# A minibinder against a methyltransferase small domain-containing protein

A tryptophan sits beside a phenylalanine in one loop of the target, a methyltransferase small domain-containing protein. The site runs from this aromatic pair, across an acidic stretch near the N-terminus, to a hydrophobic patch between helices. All structures and binding outcomes here come from computation, with no experiment behind them.

Target sequence: MYEPEEDTYFLMNNIKTLVKSRKFRNVLEIGTGTGIISFNIAKYVEKILAVDINPEAVKLCEKNKKRFKFKNIEFRISNLFENIYEKSDLIFFNPPYLPVKEDLCWSGGKNGEEIIIKFLEKVASHLNKNGIAVILLSSFNDIKKLKHKYKLKLIDKKKLWFEELYCFKKEI

Starting binder, 77 residues: MKRSESDKELKHFNVLNRHKSSLARYQRAYKIIKARFEEAEKNGADPEEIKELKEMLREIKRFIKKIKRKIRELEKQ

In silico complex, binder last:
């Protein structure tokens, strides 16, 4: 029996495994949305910067940060890396889903793949030595091309009945 | 708010947002599969392919209804 909630936490479970198995001081989340991953990994890391392009998402995250009493998470408005000047030991991103157009809050760009490419082109310059980038991709993306072009290494895969999810890492 | 109440609210937040994230994923999958179905019908694709796409759309729609019901129940808590 396939249960709907199993595909929601795939990235979070992989990030939890990483932060439990290796110490990361500074962690960056791109596209934090509700902040759920950052809130659930905060206790395993020294500091989190979590960003979103949508100011309303950031506003809600700040409210929930106070409500849940987290002290080591900073939320910031940023379009990918545009307002980020720090380097991080771990950067992770669950990009907006391709290939449908969404409003600005969920948009991955015109084809969605544009935002994935922009992330992958810039992420290395924001990683500390020995830092890791992690990206969630879907079988709806051009997995073969992206993996080859950006030298992504598969850390986990989850098969759904209509889709496969891929958790990829990129190391410097 | 007390620490124990904060932890309880975080657990509720996690469950609620897990379902909201799942809803968003299935809603996007529905749009993708629906576009494939419409393309297949327009181009006169294999009847078996069209049948499979229809069944996928029906199943995804059923899951979306189920998730929405769970979200409504959780929001009443």
């Amino acid at each position: 029996m396939y249960e709907p909630e199993e595909d929601t936490y795939f990235l979070m479970n992989n990030i939890k495994t990483l932060v439990k198995s290796r110490k990361f001081r500074n962690v960056l989340e791109i596209g934090t949305g509700t902040g759920i991953i950052s809130f659930n990994i905060a206790k395993y890391v020294e500091k989190i910067l979590a960003v979103d392009i949508n100011p309303e998402a950031v506003k809600l995250c700040e409210k929930n940060k106070k409500r849940f009493k987290f002290k080591n998470i900073e939320f910031r408005i940023s379009n990918l890396f545009e307002n980020i000047y720090e380097k991080s030991d771990l950067i992770f991103f669950n990009p907006p889903y391709l290939p449908v157009k969404e409003d600005l809050c969920w948009s991955g760009g015109k084809n969605g793949e544009e935002i994935i490419i922009k992330f992958l082109e810039k992420v290395a310059s924001h990683l500390n030595k020995n830092g890791i980038a992690v990206i969630l991709l879907s079988s709806f993306n051009d997995i073969k091309k992206l993996k080859h072009k950006y030298k992504l290494k598969l850390i986990d895969k989850k098969k759904l009945w209509f889709e496969e999810l891929y958790c990829f890492k990129k190391e410097i | 708010m007390k620490r124990s109440e904060s932890d309880k609210e975080l657990k509720h937040f996690n469950v609620l947002n897990r379902h909201k994230s799942s809803l968003a994923r299935y809603q996007r999958a529905y749009k993708i599969i629906k576009a494939r179905f419409e393309e297949a019908e327009k181009n006169g694709a294999d009847p078996e392919e069209i049948k499979e796409l229809k069944e996928m759309l029906r199943e995804i729609k059923r899951f979306i209804k189920k998730i929405k019901r769970k979200i409504r129940e959780l929001e009443k808590q």

The binder lays helix 1 along the site, while helix 2 meets the target's W161. Mutations always refer to the binder. Each round builds on the current lead, the best design so far, and is judged against it.

## The target's acidic stretch and aromatic loop

Round 1 tries R3W/Y26R/E59L. Binder R3 has no steady contact, Y26 rests on target Y2, P4 and F162, and E59 lies against target W161. The combination is predicted to be neutral for binding and is not kept. The new W3 finds no partner, L59 stays on W161, and R26 retains only F162. Binder R25 also loses its salt bridge to target D7, so the tie may hide offsetting effects.

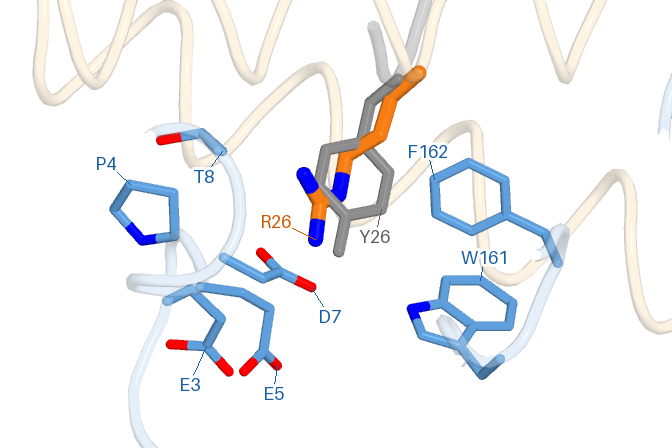
Y26R near target P4, W161 and F162, with the old side chain gray, the new one orange and target residues blue. Each close-up shows one of several predicted models, with close polar atoms joined by dashes; the text counts only contacts that most of the models share.

Round 2 tries M1E/E9F/R25K. Binder M1 makes a backbone hydrogen bond to target K69, and E9 pairs with target R67. R25 bridges target D7 and E163, hydrogen-bonds to Y97 and touches L165. The variant's affinity probably sinks below the current lead's. E1 has no steady contact, F9 merely leans on R67, and K25 keeps the E163 and Y97 bonds but loses the D7 salt bridge. Weaker charge pairing is a plausible cause, though no single mutation can be blamed.

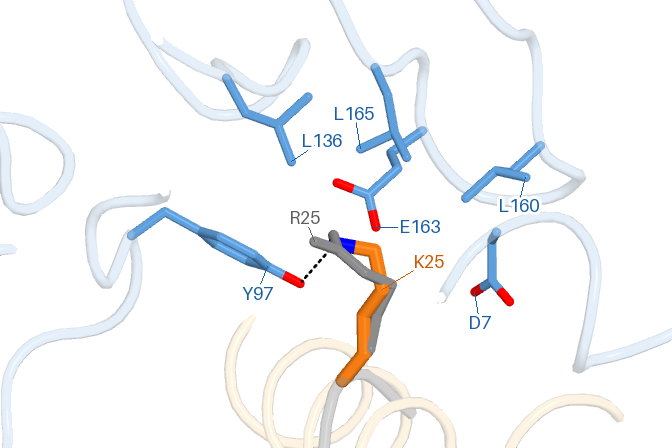
R25K among target D7, Y97, E163 and L165.

Round 3 tries E59R alone, replacing the glutamate against target W161. Against the current lead, E59R likely wins on binding, and it is carried forward. R59 touches the same tryptophan, and a positive side chain plausibly suits the electron-rich ring better than a negative one. Contacts also shift elsewhere: binder H19 reaches target P4, while Y26 leaves it.

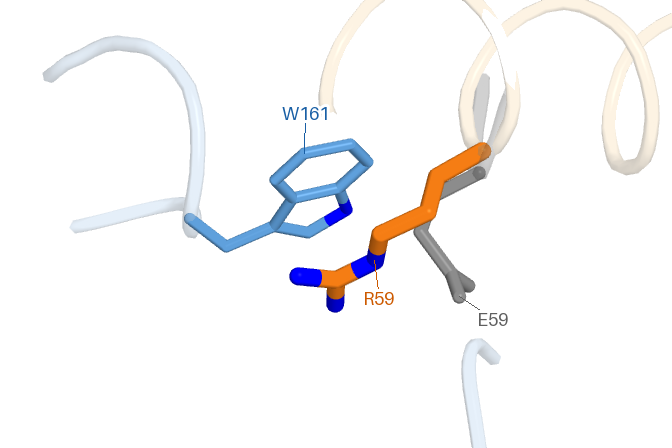
E59R beside target W161.

## The target's hydrophobic patch and flanking loops

Round 4 tries F13L. Binder F13 nestles among target T34, I36, F39 and F68. The predicted hold on the target is far looser, and the model can no longer place the binder reliably. Leucine is hydrophobic too, so the size and flat shape of the ring probably matter for filling this patch.

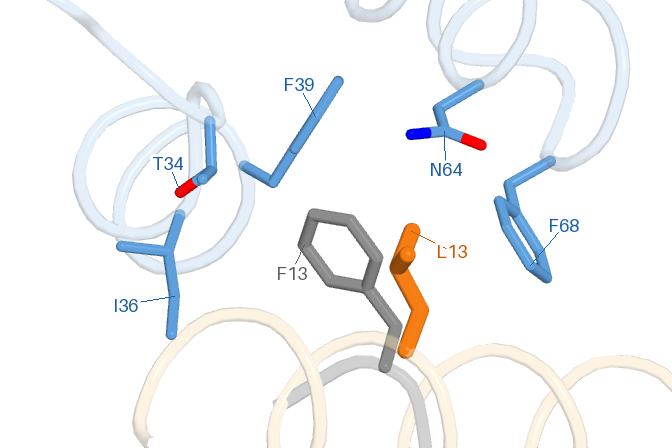
F13L among target T34, I36, F39, N64 and F68.

Round 5 tries H19W, where the binder's histidine touches target P4. The variant is likely to bind about as well as the current lead, which stays in place. W19 spreads over target P4, E5 and E6, while binder N14 loses a backbone hydrogen bond to target Y9. Covering more of this polar loop seems to add little by itself.

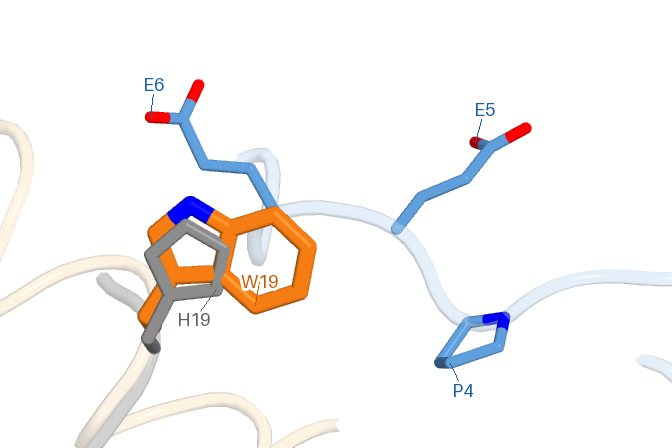
H19W beside target P4, E5 and E6.

Round 6 tries I60L, at another binder residue lying on target W161. With I60L, the binder likely ranks alongside the current lead in affinity, and the mutation is dropped. L60 reaches target F162 as well as W161, while binder I32 slips off target P99. The position appears to accept either branched hydrocarbon.

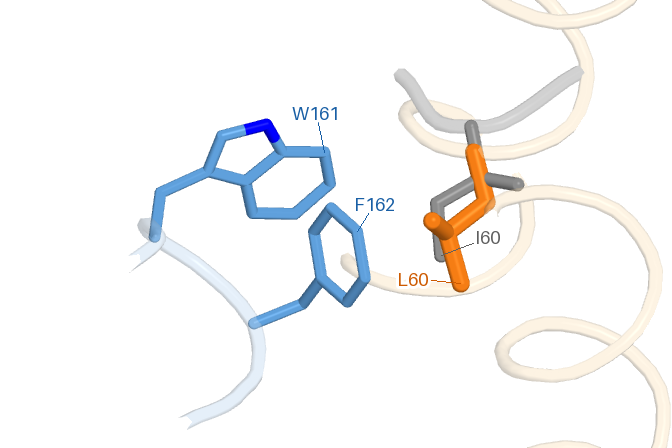
I60L next to target W161 and F162.

Round 7 tries E9D/N14A/R18E. Binder E9 pairs with target R67, N14 hydrogen-bonds to target Y9 and N40 and touches I36, and R18 lies on target Y9. The set is predicted to be highly unfavorable for binding, and no dependable bound structure emerges. Aspartate may be too short for the salt bridge, alanine has no side-chain hydrogen bonds, and E18 brings negative charge toward an acidic stretch. Any of these could contribute.

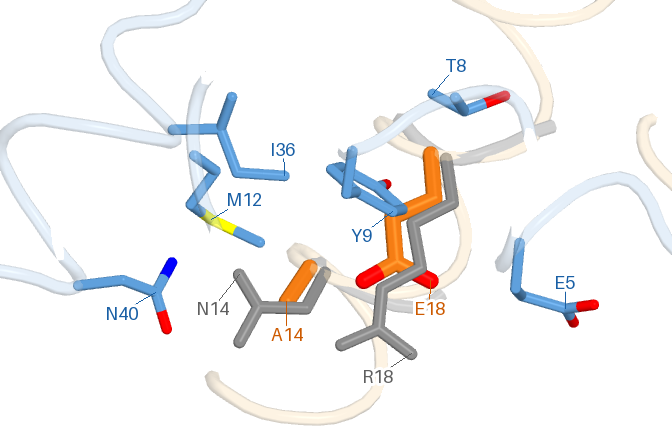
R18E and N14A, with the variant laid onto the earlier design's pose, near target E5, Y9, I36 and N40.

Round 8 tries L10F. In the current lead, binder L10 touches only target F68. The L10F variant's affinity probably rises above that lead's, and it takes over. F10 contacts target F39, N40, F68 and F70, so the larger ring seems to fill space that leucine leaves open. As at binder position 13, the predictions prefer phenylalanine to leucine on this patch.

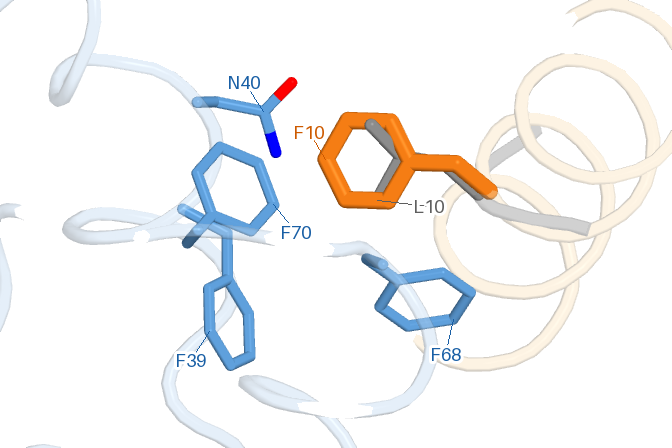
L10F among target F39, N40, F68 and F70.

## The middle and end of binder helix 1

Round 9 tries H19W/Y26H/I32V. Binder H19 touches target P4, Y26 touches target F162, and I32 touches target F140. Against the current lead, the trio likely wins on binding, and all three mutations are carried forward. W19 now covers target Y2, E3 and P4, H26 keeps F162, and V32 meets target L98 as well as F140. H19W alone ties in round 5, on an earlier lead, so the gain may come from the smaller residues at 26 and 32 or from the combination.

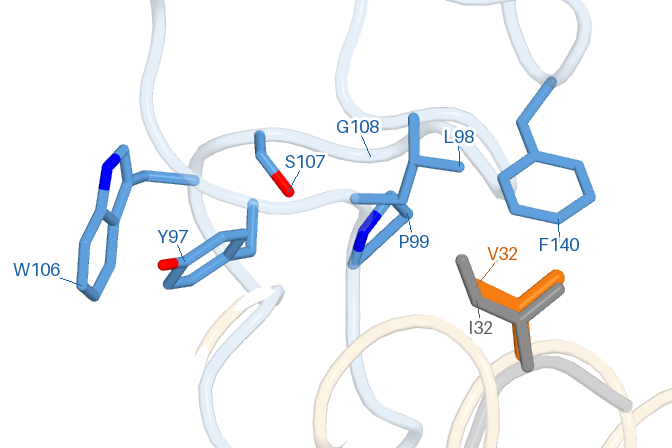
I32V near target Y97, L98, P99 and F140.

Round 10 tries N17S/R18I/V32W. Binder N17 touches target T34, and V32 sits on target L98 and F140. R18 now forms salt bridges with target E3 and E6 and lies along P4 and Y9, though it is also near the positive K158. The modelled grip is looser, so the lead stands. S17 adds target I36, W32 trades L98 for P99, and I18 touches target E5, Y9 and I36 but cannot form salt bridges. Their loss may explain the drop, although the bulk of W32 is also a candidate.

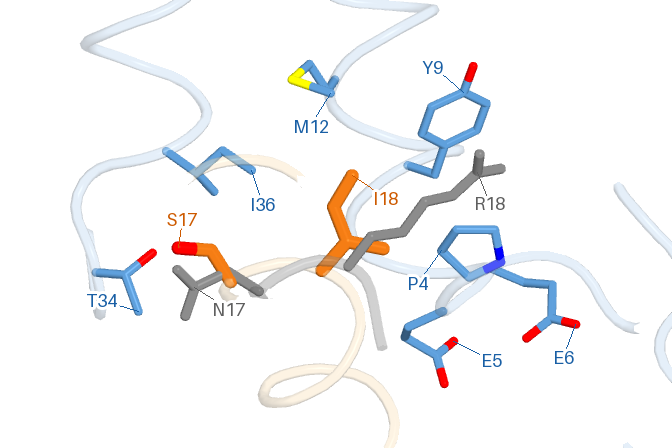
R18I and N17S near target E5, E6, Y9, T34 and I36.

Round 11 tries N17F/R28E/R59I. Binder N17 lies on target T34, R28 on target Y97 and L98, and R59 on target W161. The variant is likely to bind far less avidly than the current lead. Yet F17 extends to target T8, Y9 and I36, and E28 and I59 keep the old partners, so the contacts do not explain the fall. Removing positive charge beside two aromatic rings is one possibility, and crowding by F17 is another.

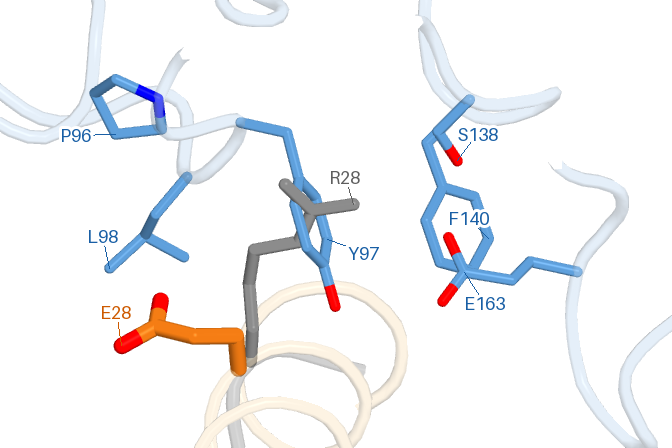
R28E near target Y97, L98, F140 and E163.

Round 12 tries R3Y/R28F/R59I. Binder R3 has no steady partner, R28 rests on target Y97 and L98, and R59 on target W161. With these mutations, the binder likely ranks far below the current lead in affinity. Y3 stays unengaged, F28 contacts target Y97, P99 and F140, and I59 remains on W161. R59I is shared with round 11, which makes it a suspect, but both variants also remove R28.

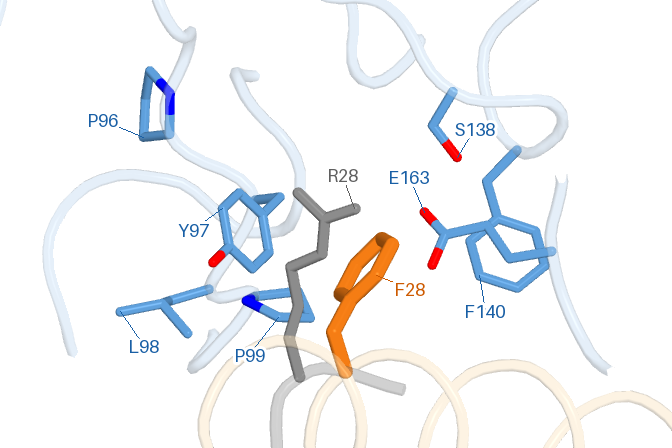
R28F near target Y97, P99 and F140.

## Around target W161 and Y97

Round 13 tries R59W alone, changing the arginine on target W161. The mutation is predicted to be unfavorable for binding and is not kept. W59 still touches W161, while binder R18 leaves target P4 and R25 leaves target F162. A second aromatic ring apparently cannot replace what arginine offers here.

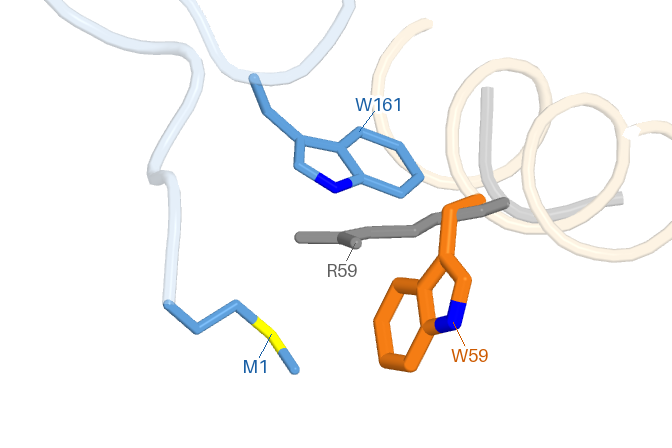
R59W near target M1 and W161.

Round 14 tries R59M, putting a long, flexible, uncharged side chain in place of that same arginine on target W161. The variant's affinity probably falls below the current lead's. M59 keeps the contact, and binder R18 loses its salt bridge to target E6. With glutamate, tryptophan and methionine each trailing arginine, positive charge is the likeliest advantage, perhaps through a cation–π interaction.

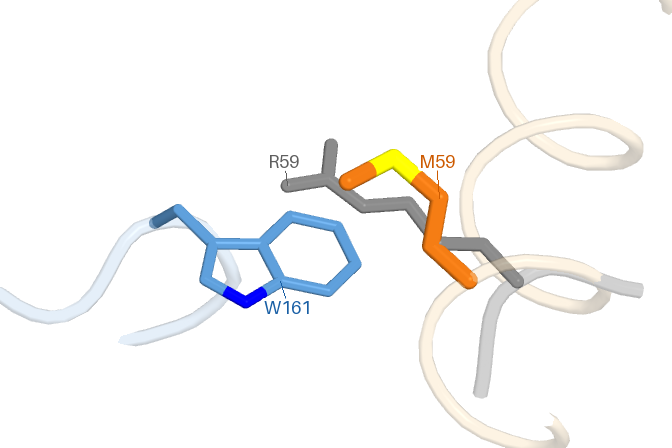
R59M beside target W161.

Round 15 tries R28H, where the binder's arginine lies on target Y97 and L98. Against the current lead, R28H likely ties on binding, and R28 stays. H28 keeps both partners and adds target F140. Arginine therefore seems dispensable here, although this does not clear the glutamate or phenylalanine of rounds 11 and 12.

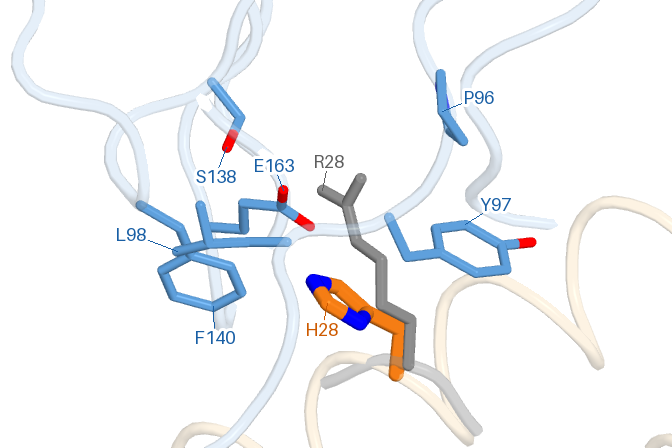
R28H near target Y97, L98 and F140.

Round 16 tries M56I. Binder M56 only grazes target W161 and F162. The predicted hold is neither tighter nor looser, and the lead is unchanged. I56 does settle against W161, but extra packing at this edge seems to count for little.

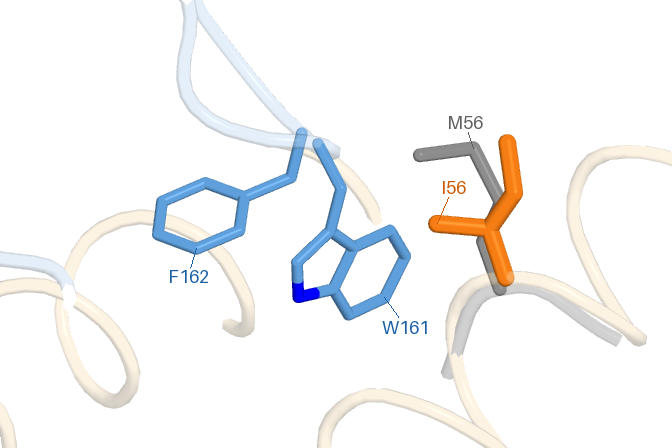
M56I next to target W161 and F162.

## What the target wants

The best design is the lead from round 9, carrying L10F/H19W/Y26H/I32V/E59R. It is predicted to bind far better than the starting binder, and its interface is modelled with confidence.

Final sequence: MKRSESDKEFKHFNVLNRWKSSLARHQRAYKVIKARFEEAEKNGADPEEIKELKEMLRRIKRFIKKIKRKIRELEKQ

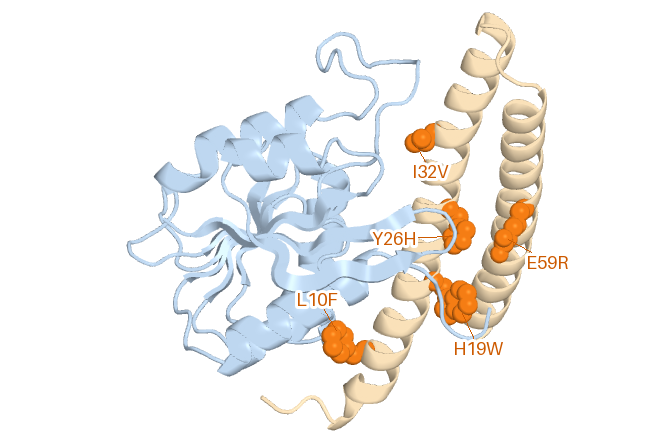
The final complex, with the target pale blue, the binder pale orange and side chains that differ from the start as orange spheres.

The predictions favor phenylalanine at binder positions 10 and 13, filling the patch around target F39 and F68, and arginine at binder position 59, against target W161. Single mutations support each of these choices.

With less certainty, since the evidence comes from combined mutations, they favor keeping the binder's polar network: R18 with target E3 and E6, R25 with target D7 and E163, E9 with target R67, and N14 with target N40. Binder W19, H26 and V32 are favored as a set, covering target P4, F162 and F140 respectively. Binder positions 28, 56 and 60 tolerate the modest substitutions tried singly.

The predictions argue against shrinking binder F13, removing the positive charge at position 59, or giving up salt bridges for hydrophobic contact. Touching more target residues does not by itself improve predicted binding.